# Antibody Fv variants against a REP-associated tyrosine transposase

The target is a REP-associated tyrosine transposase from Bacillota.

Target sequence: MPREARKKSKTGIYHIIWRGANRQEIFHDNEDWTKFLEILKKYKKNCELIIYAWCLMSNHVHLLIKEGNENISATMKRIGVSYVGYYNWKYRTTGHLFQDRFKSEGIENRKYFLTVVRYIHQNPVKAGMVNQPAEWRWSSYRGY

Starting Fv, with heavy chain (HC) and light chain (LC) each numbered sequentially: VH: QVQLQQSGPGLVKPSGTLSLTCAVSGASVLGNAYGSWVRQSPGRGLEWIGGIHKLVGINYSPSLKSRVTMSVDQPKNQFSLHLTSVTAADTAVYYCARTVVPNSYWGQGTLVTVSS VL: DIQLTQSPSSLSVSVGDRVTITCRASQAMGGNLAWYQQKPGKAPKLLLYAVDHFGSGVPSRFSGSGSGTDFTLTISSLQPEDFATYYCQHYITASFFGGGTKVEIK

Predicted complex (target, then binder):
């Protein structure tokens, strides 16, 4: 089956969800969450990405970002390859850590943008991991 | 402060068993670390023999897996290598290593010669 | 099994030179590539893992790049302590090393 191209956002802003393959955990300890954030910061700088909101769950990530000097698929591939290399070095695992394709949705208006920000920050509460968004260390909520 | 000290005979007869031990000080032998054995000979460069991590278990080099075993002795804080049916081709310097990101700690190396 | 071919097998260079060493894999490796430095009589020292992530205490003049089957280690300005042999490694379940690249003084 041929791959379909992602719908291009007119604003260049996307809500991204990227899951572990077979819903596997992609973060096991604080070092793993921290490493993903370090990689995200590196490619934010190198690719001139704007990151509006983020949340790292145990088996998936949510990002609200504006693409920079390259398309979002290329930037996400770089982030993924870097984190997977770290993960495999640490755990000596094989196979696909992430699903082959991340889900993405273009964000075309301000009202919906703010709705997605709230959705991302509420994710740990909806998943039953914490009772309030501020209790989850691994999201952008505490900076709001 | 993590140190790996190797021990074991440096001379092994053909068809015998090569046995080496790596003692870990300054850290637990495994914990969340990858323990491994690597050997090096003048003609072959570096060659991975096998490794162990508690999450994924033990894996061996495909070319050696029929003759190699690794084990862990937690009370002694050591891990070990056994290679059976050795030939002159197994003559090499053997290293143990313990890796915890971003650090990689190595033993001092043990020259093992296979000779009658 | 993945075969790793390093090139060149040796280099004769001067302090201050930019050095580039390549590692080519027989099949795609993803980001599962590490680089080591080894000096005579010493155990290997980790330089980079995951293509471009630094090992502990590694100077910023070292950098890694590449994807798919082609990877490079670059030393931006060679220092006297950088004369050594360099190895690439694929480190998934079964780990494989390249044949090495000896960097020696001209």
């Amino acid at each position: 089956m041929p791959r379909e191209a992602r719908k291009k956002s007119k604003t260049g802003i996307y809500h991204i969800i990227w899951r572990g393959a077979n819903r596997q955990e992609i973060f096991h300890d604080n070092e793993d969450w921290t490493k993903f954030l370090e990689i995200l910061k590196k490619y934010k700088k190198n690719c001139e990405l704007i990151i509006y909101a983020w949340c790292l769950m145990s088996n998936h990530v949510h990002l609200l970002i504006k693409e920079g000097n390259e398309n979002i698929s290329a930037t996400m591939k770089r982030i993924g390859v870097s984190y997977v290399g770290y993960y495999n070095w640490k755990y000596r695992t094989t196979g696909h850590l992430f699903q082959d394709r991340f889900k993405s949705e273009g964000i075309e208006n301000r009202k919906y943008f703010l709705t997605v920000v709230r959705y991302i920050h509420q994710n740990p509460v909806k998943a039953g991991m914490v009772n309030q968004p501020a209790e989850w260390r691994w999201s952008s909520y505490r900076g709001y | 402060q993590v140190q790996l000290q190797q021990s074991g005979p440096g001379l092994v007869k053909p068809s015998g068993t090569l046995s080496l031990t790596c003692a870990v000080s300054g850290a637990s032998v495994l914990g969340n670390a990858y323990g491994s054995w690597v050997r090096q000979s003048p003609g072959r460069g570096l060659e991975w023999i096998g490794g162990i991590h508690k999450l994924v278990g033990i894996n061996y080099s495909p070319s050696l897996k029929s003759r190699v075993t690794m084990s862990v002795d937690q009370p002694k804080n050591q891990f070990s290598l056994h290679l059976t049916s050795v030939t002159a081709a197994d003559t090499a310097v053997y290293y143990c290593a313990r890796t915890v990101v971003p650090n990689s700690y190595w033993g001092q190396g043990t020259l093992v010669t296979v000779s009658s | 099994d993945i075969q790793l071919t390093q090139s060149p097998s040796s280099l004769s260079v001067s302090v201050g030179d930019r050095v580039t060493i390549t590692c080519r894999a027989s099949q795609a490796m993803g980001g599962n590539l590490a680089w080591y430095q080894q000096k005579p009589g010493k155990a290997p020292k980790l330089l980079l893992y995951a293509v471009d992530h630094f090992g502990s205490g590694v100077p910023s003049r070292f950098s890694g790049s590449g994807s798919g089957t082609d990877f490079t280690l670059t030393i931006s300005s060679l220092q006297p302590e950088d004369f050594a042999t360099y190895y690439c490694q694929h480190y998934i379940t079964a780990s494989f090393f390249g044949g090495g690249t000896k960097v020696e003084i001209k």

All structures and changes in binding here are computed predictions, not measurements.

## CDR-H2 beside target Y91

The first mutant is HC L55R, at a CDR-H2 leucine that rests against target Y91. Swap in HC L55R and the Fv ends up a stronger predicted binder than the starting design, so this mutant becomes the baseline.

The arginine keeps the Y91 contact, lies against target H28, and hydrogen bonds to target H28 and Y87. Its long stem probably does the leucine's job while its polar tip reaches further partners.

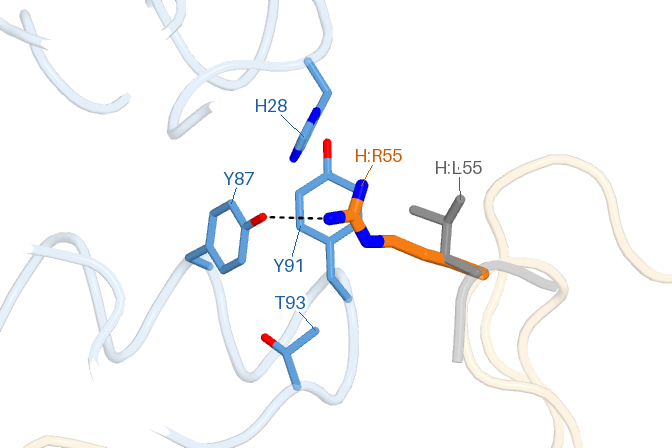
HC L55R, with the old side chain in gray, the new one in orange, and target H28, Y87, Y91 and T93 in blue. These views use one predicted model apiece and draw its polar contacts as dashes; the discussion ignores those that don't recur across predictions.

## The LC framework at target Y86 and W89

LC Y49L replaces a framework tyrosine that sits against target Y86 and W89, both on a helix. If we introduce LC Y49L, what we see in the prediction is much looser binding, and the baseline stays. The mutant has no reliable modelled placement, so its contacts are unknown. Leucine is hydrophobic but may lack the shape needed to fit these two aromatic rings.

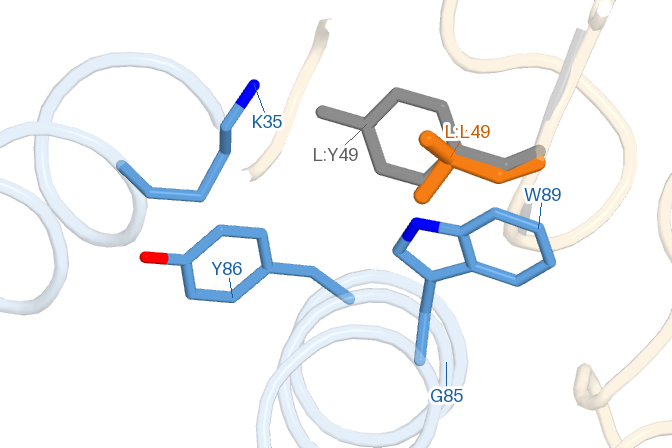
LC Y49L, shown with target K35, G85, Y86 and W89.

LC Y49R puts a long, charged side chain where the tyrosine meets target Y86 and W89. Predicted binding by this mutant trails far behind that of the baseline, and the tyrosine is kept. No dependable complex emerges. A flexible, charged group is plausibly a poor stand-in for a rigid ring at an aromatic patch.

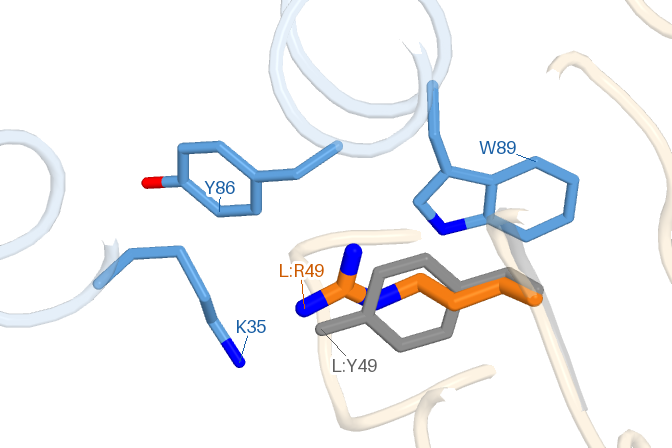
LC Y49R laid onto the baseline's pose, with target K35, Y86 and W89.

## Contacts from CDR-L2, CDR-L3 and CDR-H2

LC H53F+Y91F changes two loops. In CDR-L2, LC H53 touches target K35, I39 and S82 and hydrogen bonds to that serine. In CDR-L3, LC Y91 lies against target N88 and W89 and hydrogen bonds to the backbone of target G85.

When you put both substitutions into the binder, predicted affinity for the target falls sharply, and the pair is dropped. The binding geometry is too uncertain to read. Each phenylalanine removes a hydrogen-bonding group, and this mutant alone cannot show which loss matters.

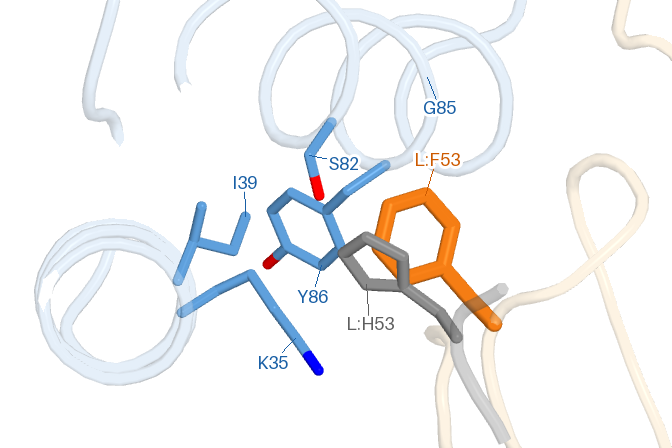
LC H53F from the double mutant, with target K35, I39, S82, G85 and Y86.

HC R55N shortens the arginine that contacts target H28, Y87 and Y91. Swap in HC R55N and the Fv is expected to end up a much weaker binder, so the arginine stays. The model offers no trustworthy contacts. Asparagine can form hydrogen bonds, but it probably lacks both arginine's reach and the nonpolar surface that either arginine or leucine presents to target Y91.

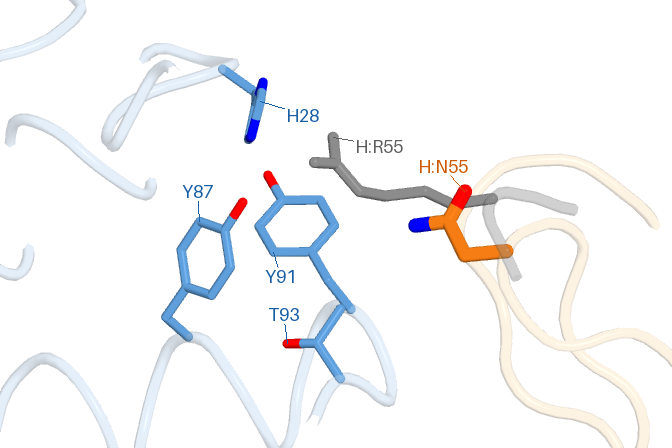
HC R55N, shown with target H28, Y87, Y91 and T93.

LC H53F, now on its own, replaces the histidine that meets target K35, I39 and S82. If we introduce LC H53F, what we see is tighter predicted binding, and it joins HC L55R in the baseline.

The phenylalanine keeps target K35 and I39, gives up S82 and gains Y86. Elsewhere, HC R55 loses its hydrogen bond to target H28. A nonpolar ring seems to suit the isoleucine and the lysine's carbon chain well enough to outweigh the lost bonds. The earlier double mutant differs from this one only by LC Y91F, which points to that substitution as the cause of its drop.

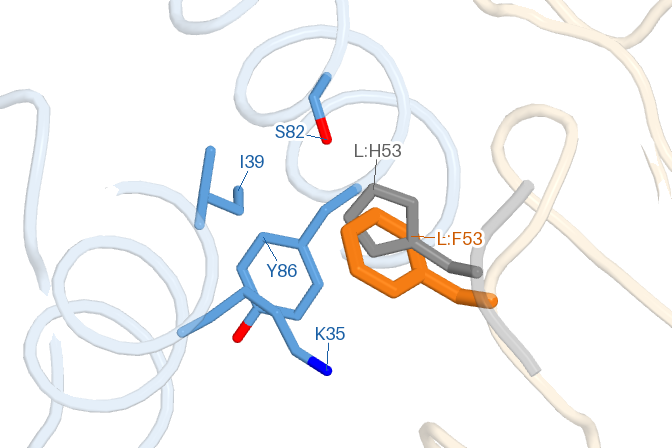
LC H53F, shown with target K35, I39, S82 and Y86.

## CDR-L3 along target G85 to T94

LC Y91S removes the ring that lies against target N88 and W89 and holds a hydroxyl to the backbone of target G85. Computed binding by this mutant falls far short of the baseline's, and it is set aside. Its position on the target is unresolved. Serine has a hydroxyl too, but is probably too short to make the same bond or fill the ring's space.

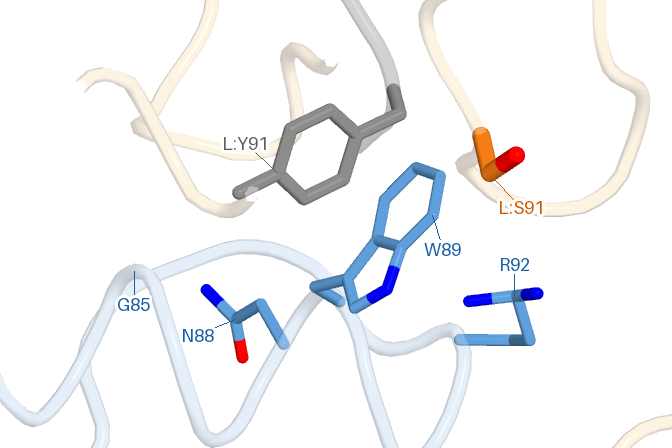
LC Y91S, shown with target G85, N88, W89 and R92.

LC T93L enlarges a CDR-L3 threonine that only grazes target T94. When you put LC T93L into the binder, predicted affinity holds about level, and the baseline keeps its threonine. The leucine does settle against target T94, but extra nonpolar contact with this polar loop residue appears to be worth little.

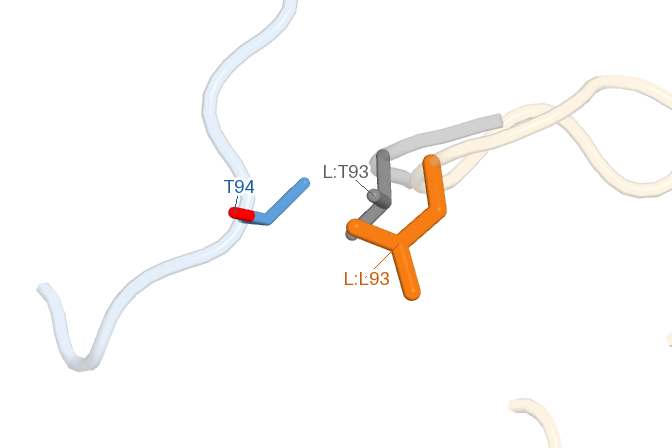
LC T93L, shown with target T94.

## Around target W89 and K90

LC Y49V places a small, branched residue where the framework tyrosine touches target Y86 and W89. Swap in LC Y49V and the Fv ends up a far weaker binder in the model, leaving the baseline unchanged. No clear bound arrangement is found. Valine probably cannot span the distance to the two rings.

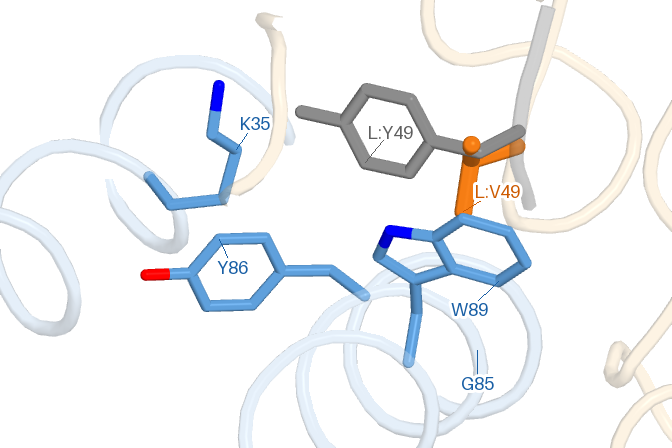
LC Y49V, shown with target K35, G85, Y86 and W89.

LC Y49W offers target Y86 and W89 a larger aromatic partner than the tyrosine. If we introduce LC Y49W, what we expect to see is much looser binding, so it is not carried forward. Its contacts cannot be assigned with confidence. Aromatic character alone seems insufficient, and the double ring may be too bulky for the space.

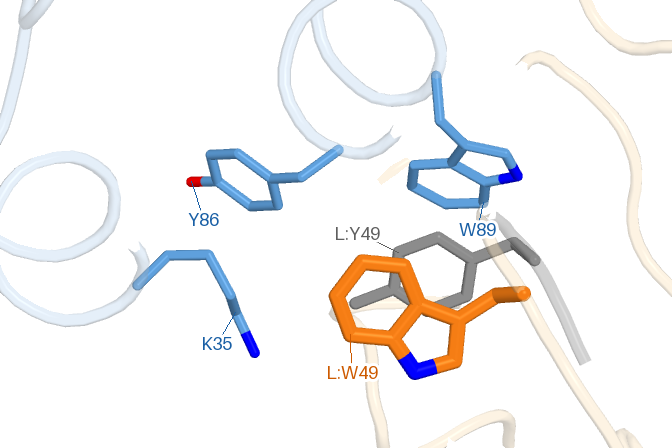
LC Y49W, shown with target K35, Y86 and W89.

LC Y91L puts an aliphatic side chain in place of the tyrosine that contacts target G85, N88 and W89. Modelled binding by this mutant lags far behind that of the baseline, which stands. The model does not settle on a complex. Leucine cannot make the side-chain hydrogen bond to target G85, and together with the phenylalanine and serine results this suggests that ring and hydroxyl are both needed.

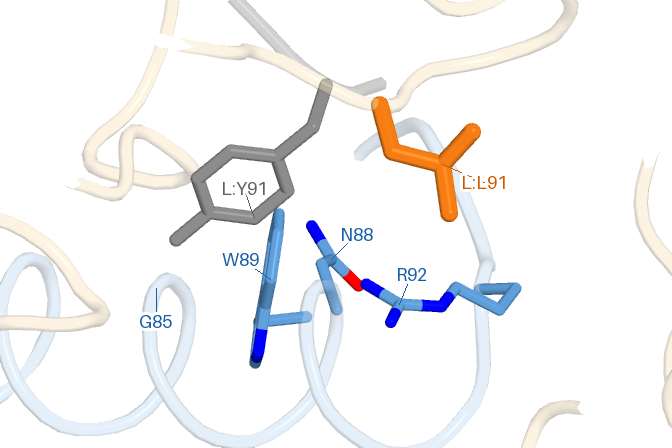
LC Y91L, shown with target G85, N88, W89 and R92.

HC N32Y adds a large ring in CDR-H1, where the asparagine just brushes target K90. When you put HC N32Y into the binder, computed affinity falls steeply, and the asparagine is retained. There is no reliable structure to inspect, and the slight original contact does not explain so large a loss. Tyrosine might crowd the interface or disturb the loop.

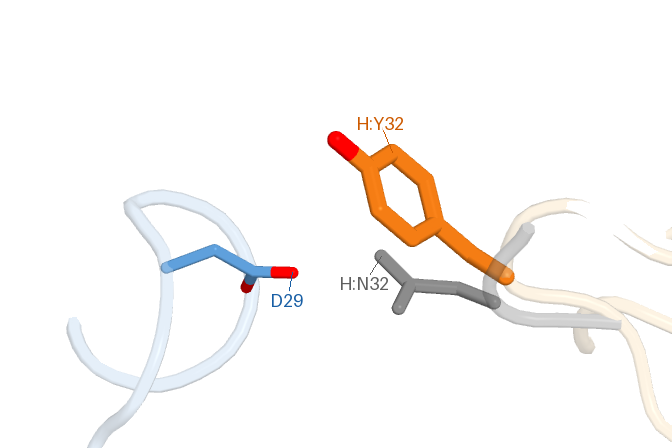
HC N32Y laid onto the baseline's pose, with target D29.

LC Y49M trades the tyrosine against target Y86 and W89 for a flexible, nonpolar chain. Swap in LC Y49M and the Fv is predicted to end up a much weaker binder, so the tyrosine remains. The placement is again uncertain. With leucine, arginine, valine, tryptophan and methionine all faring badly, the site appears to depend on tyrosine's particular size and flat shape.

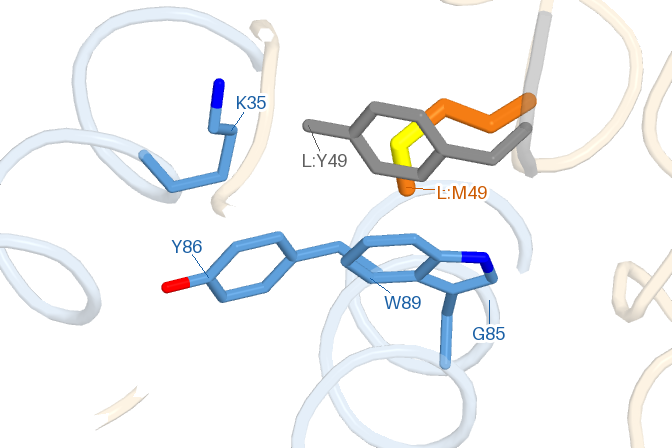
LC Y49M, shown with target K35, G85, Y86 and W89.

## CDR-H2 and CDR-L3 at the target's R92 to T94 loop

HC V56A + LC Y91F trims a CDR-H2 valine that rests on target R92 and T93, and removes the CDR-L3 hydroxyl that bonds to target G85. If we introduce this pair, what we see is far looser predicted binding, and neither substitution is kept. No dependable contacts are available. LC Y91F is already implicated in one large loss and could account for this one, while the effect of HC V56A cannot be separated out.

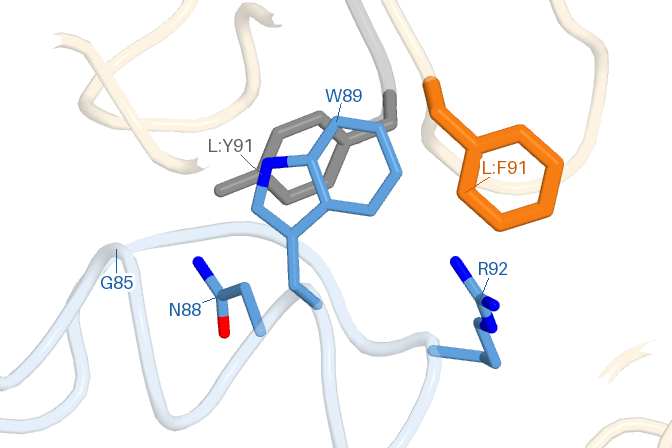
LC Y91F from the double mutant, with target G85, N88, W89 and R92.

LC I92G removes a CDR-L3 side chain that leans on target T94. Predicted binding by this mutant surpasses that of the baseline, and the glycine is carried forward.

LC G92 only skims target R92, T93 and T94, but other residues gain contacts. LC T93 now lies against target T93 and uses its own backbone to hydrogen bond to target T94, while LC N32 closes up against target N88. HC V56, meanwhile, loses its close contact with target R92 and T93. Less bulk or more backbone freedom probably lets CDR-L3 fit the target loop better.

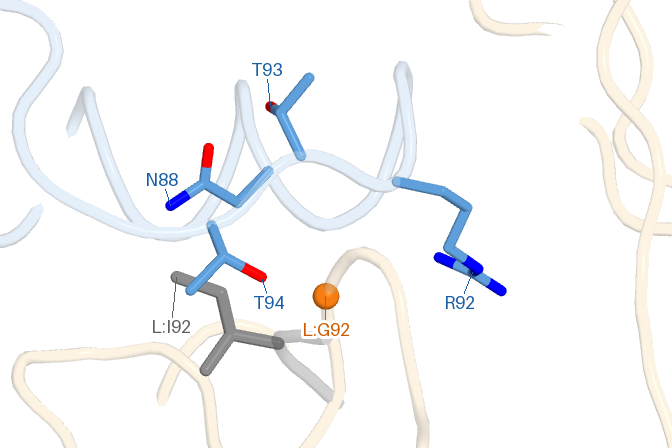
LC I92G, shown with target N88, R92, T93 and T94.

HC V56S + LC M29I changes a valine that now makes only glancing contact with target Y91, R92 and T93, along with a CDR-L1 methionine that has no consistent target contact. When you put both into the binder, predicted affinity rises, and the pair enters the baseline.

HC S56 hydrogen bonds to the backbone of target Y91 and R92, whereas LC I29 still has no lasting contact with the target. A small hydroxyl-bearing residue suits exposed backbone, so these bonds are a plausible reason for the gain. Neither substitution is tested alone, however, and LC M29I may contribute indirectly.

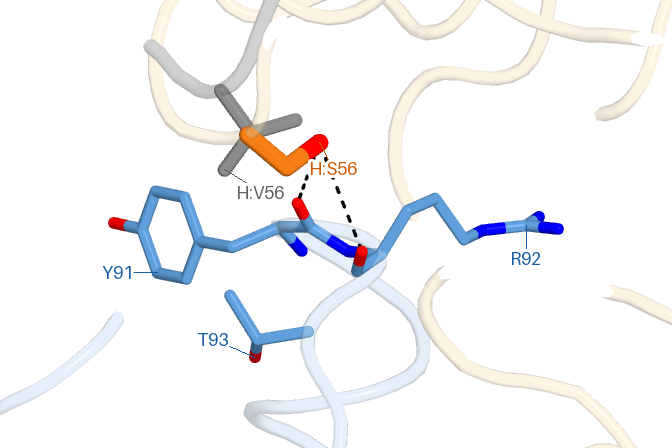
HC V56S from the double mutant, with target Y91, R92 and T93.

## The whole interface

The best design overall carries HC L55R+V56S and LC M29I+H53F+I92G. Its predicted binding is far better than that of the starting design, and its interface is modelled with confidence.

Final sequence: VH: QVQLQQSGPGLVKPSGTLSLTCAVSGASVLGNAYGSWVRQSPGRGLEWIGGIHKRSGINYSPSLKSRVTMSVDQPKNQFSLHLTSVTAADTAVYYCARTVVPNSYWGQGTLVTVSS VL: DIQLTQSPSSLSVSVGDRVTITCRASQAIGGNLAWYQQKPGKAPKLLLYAVDFFGSGVPSRFSGSGSGTDFTLTISSLQPEDFATYYCQHYGTASFFGGGTKVEIK

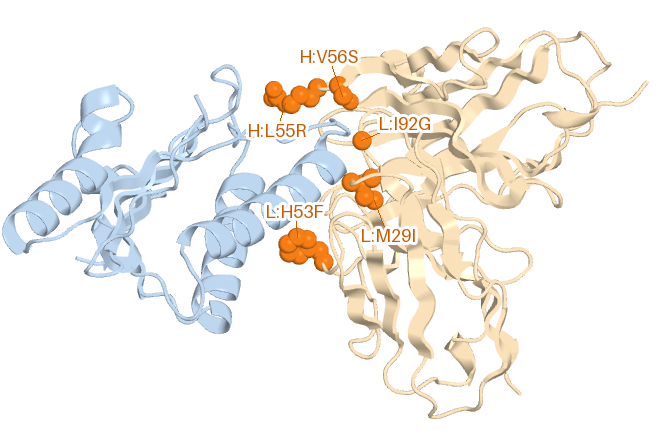
The final complex, with the target in pale blue, the binder in pale orange and the side chains that differ from the start as orange spheres.

## What the target wants from a binder

The predictions favor a binder built around the target helix that carries G85 to Y91. Target W89 is surrounded by LC A34, L46, Y49 and Y91 and by HC T99. Tyrosine is preferred over every alternative tried at LC 49 and LC 91, apparently for its shape at the first and for its ring plus a hydrogen bond to target G85 at the second.

Three polar contacts appear in both the starting and final models, though no mutant tests them: LC N32 to target N88, HC H53 to the backbone of target K90, and a salt bridge from LC D52 to target K42.

Around this core, the predictions favor a nonpolar ring at LC 53 against target K35 and I39, and arginine at HC 55 against target H28 and Y91. The arginine's hydrogen bonds are absent from the final model, so its length may matter more. At the target's R92 to T94 loop they favor small residues and backbone hydrogen bonds: glycine at LC 92 and serine at HC 56, the latter tested only alongside LC I29.

They argue against replacing either LC tyrosine, even with another aromatic residue, and against asparagine at HC 55 or tyrosine at HC 32. A larger nonpolar side chain at LC 93 adds contact without a predicted benefit.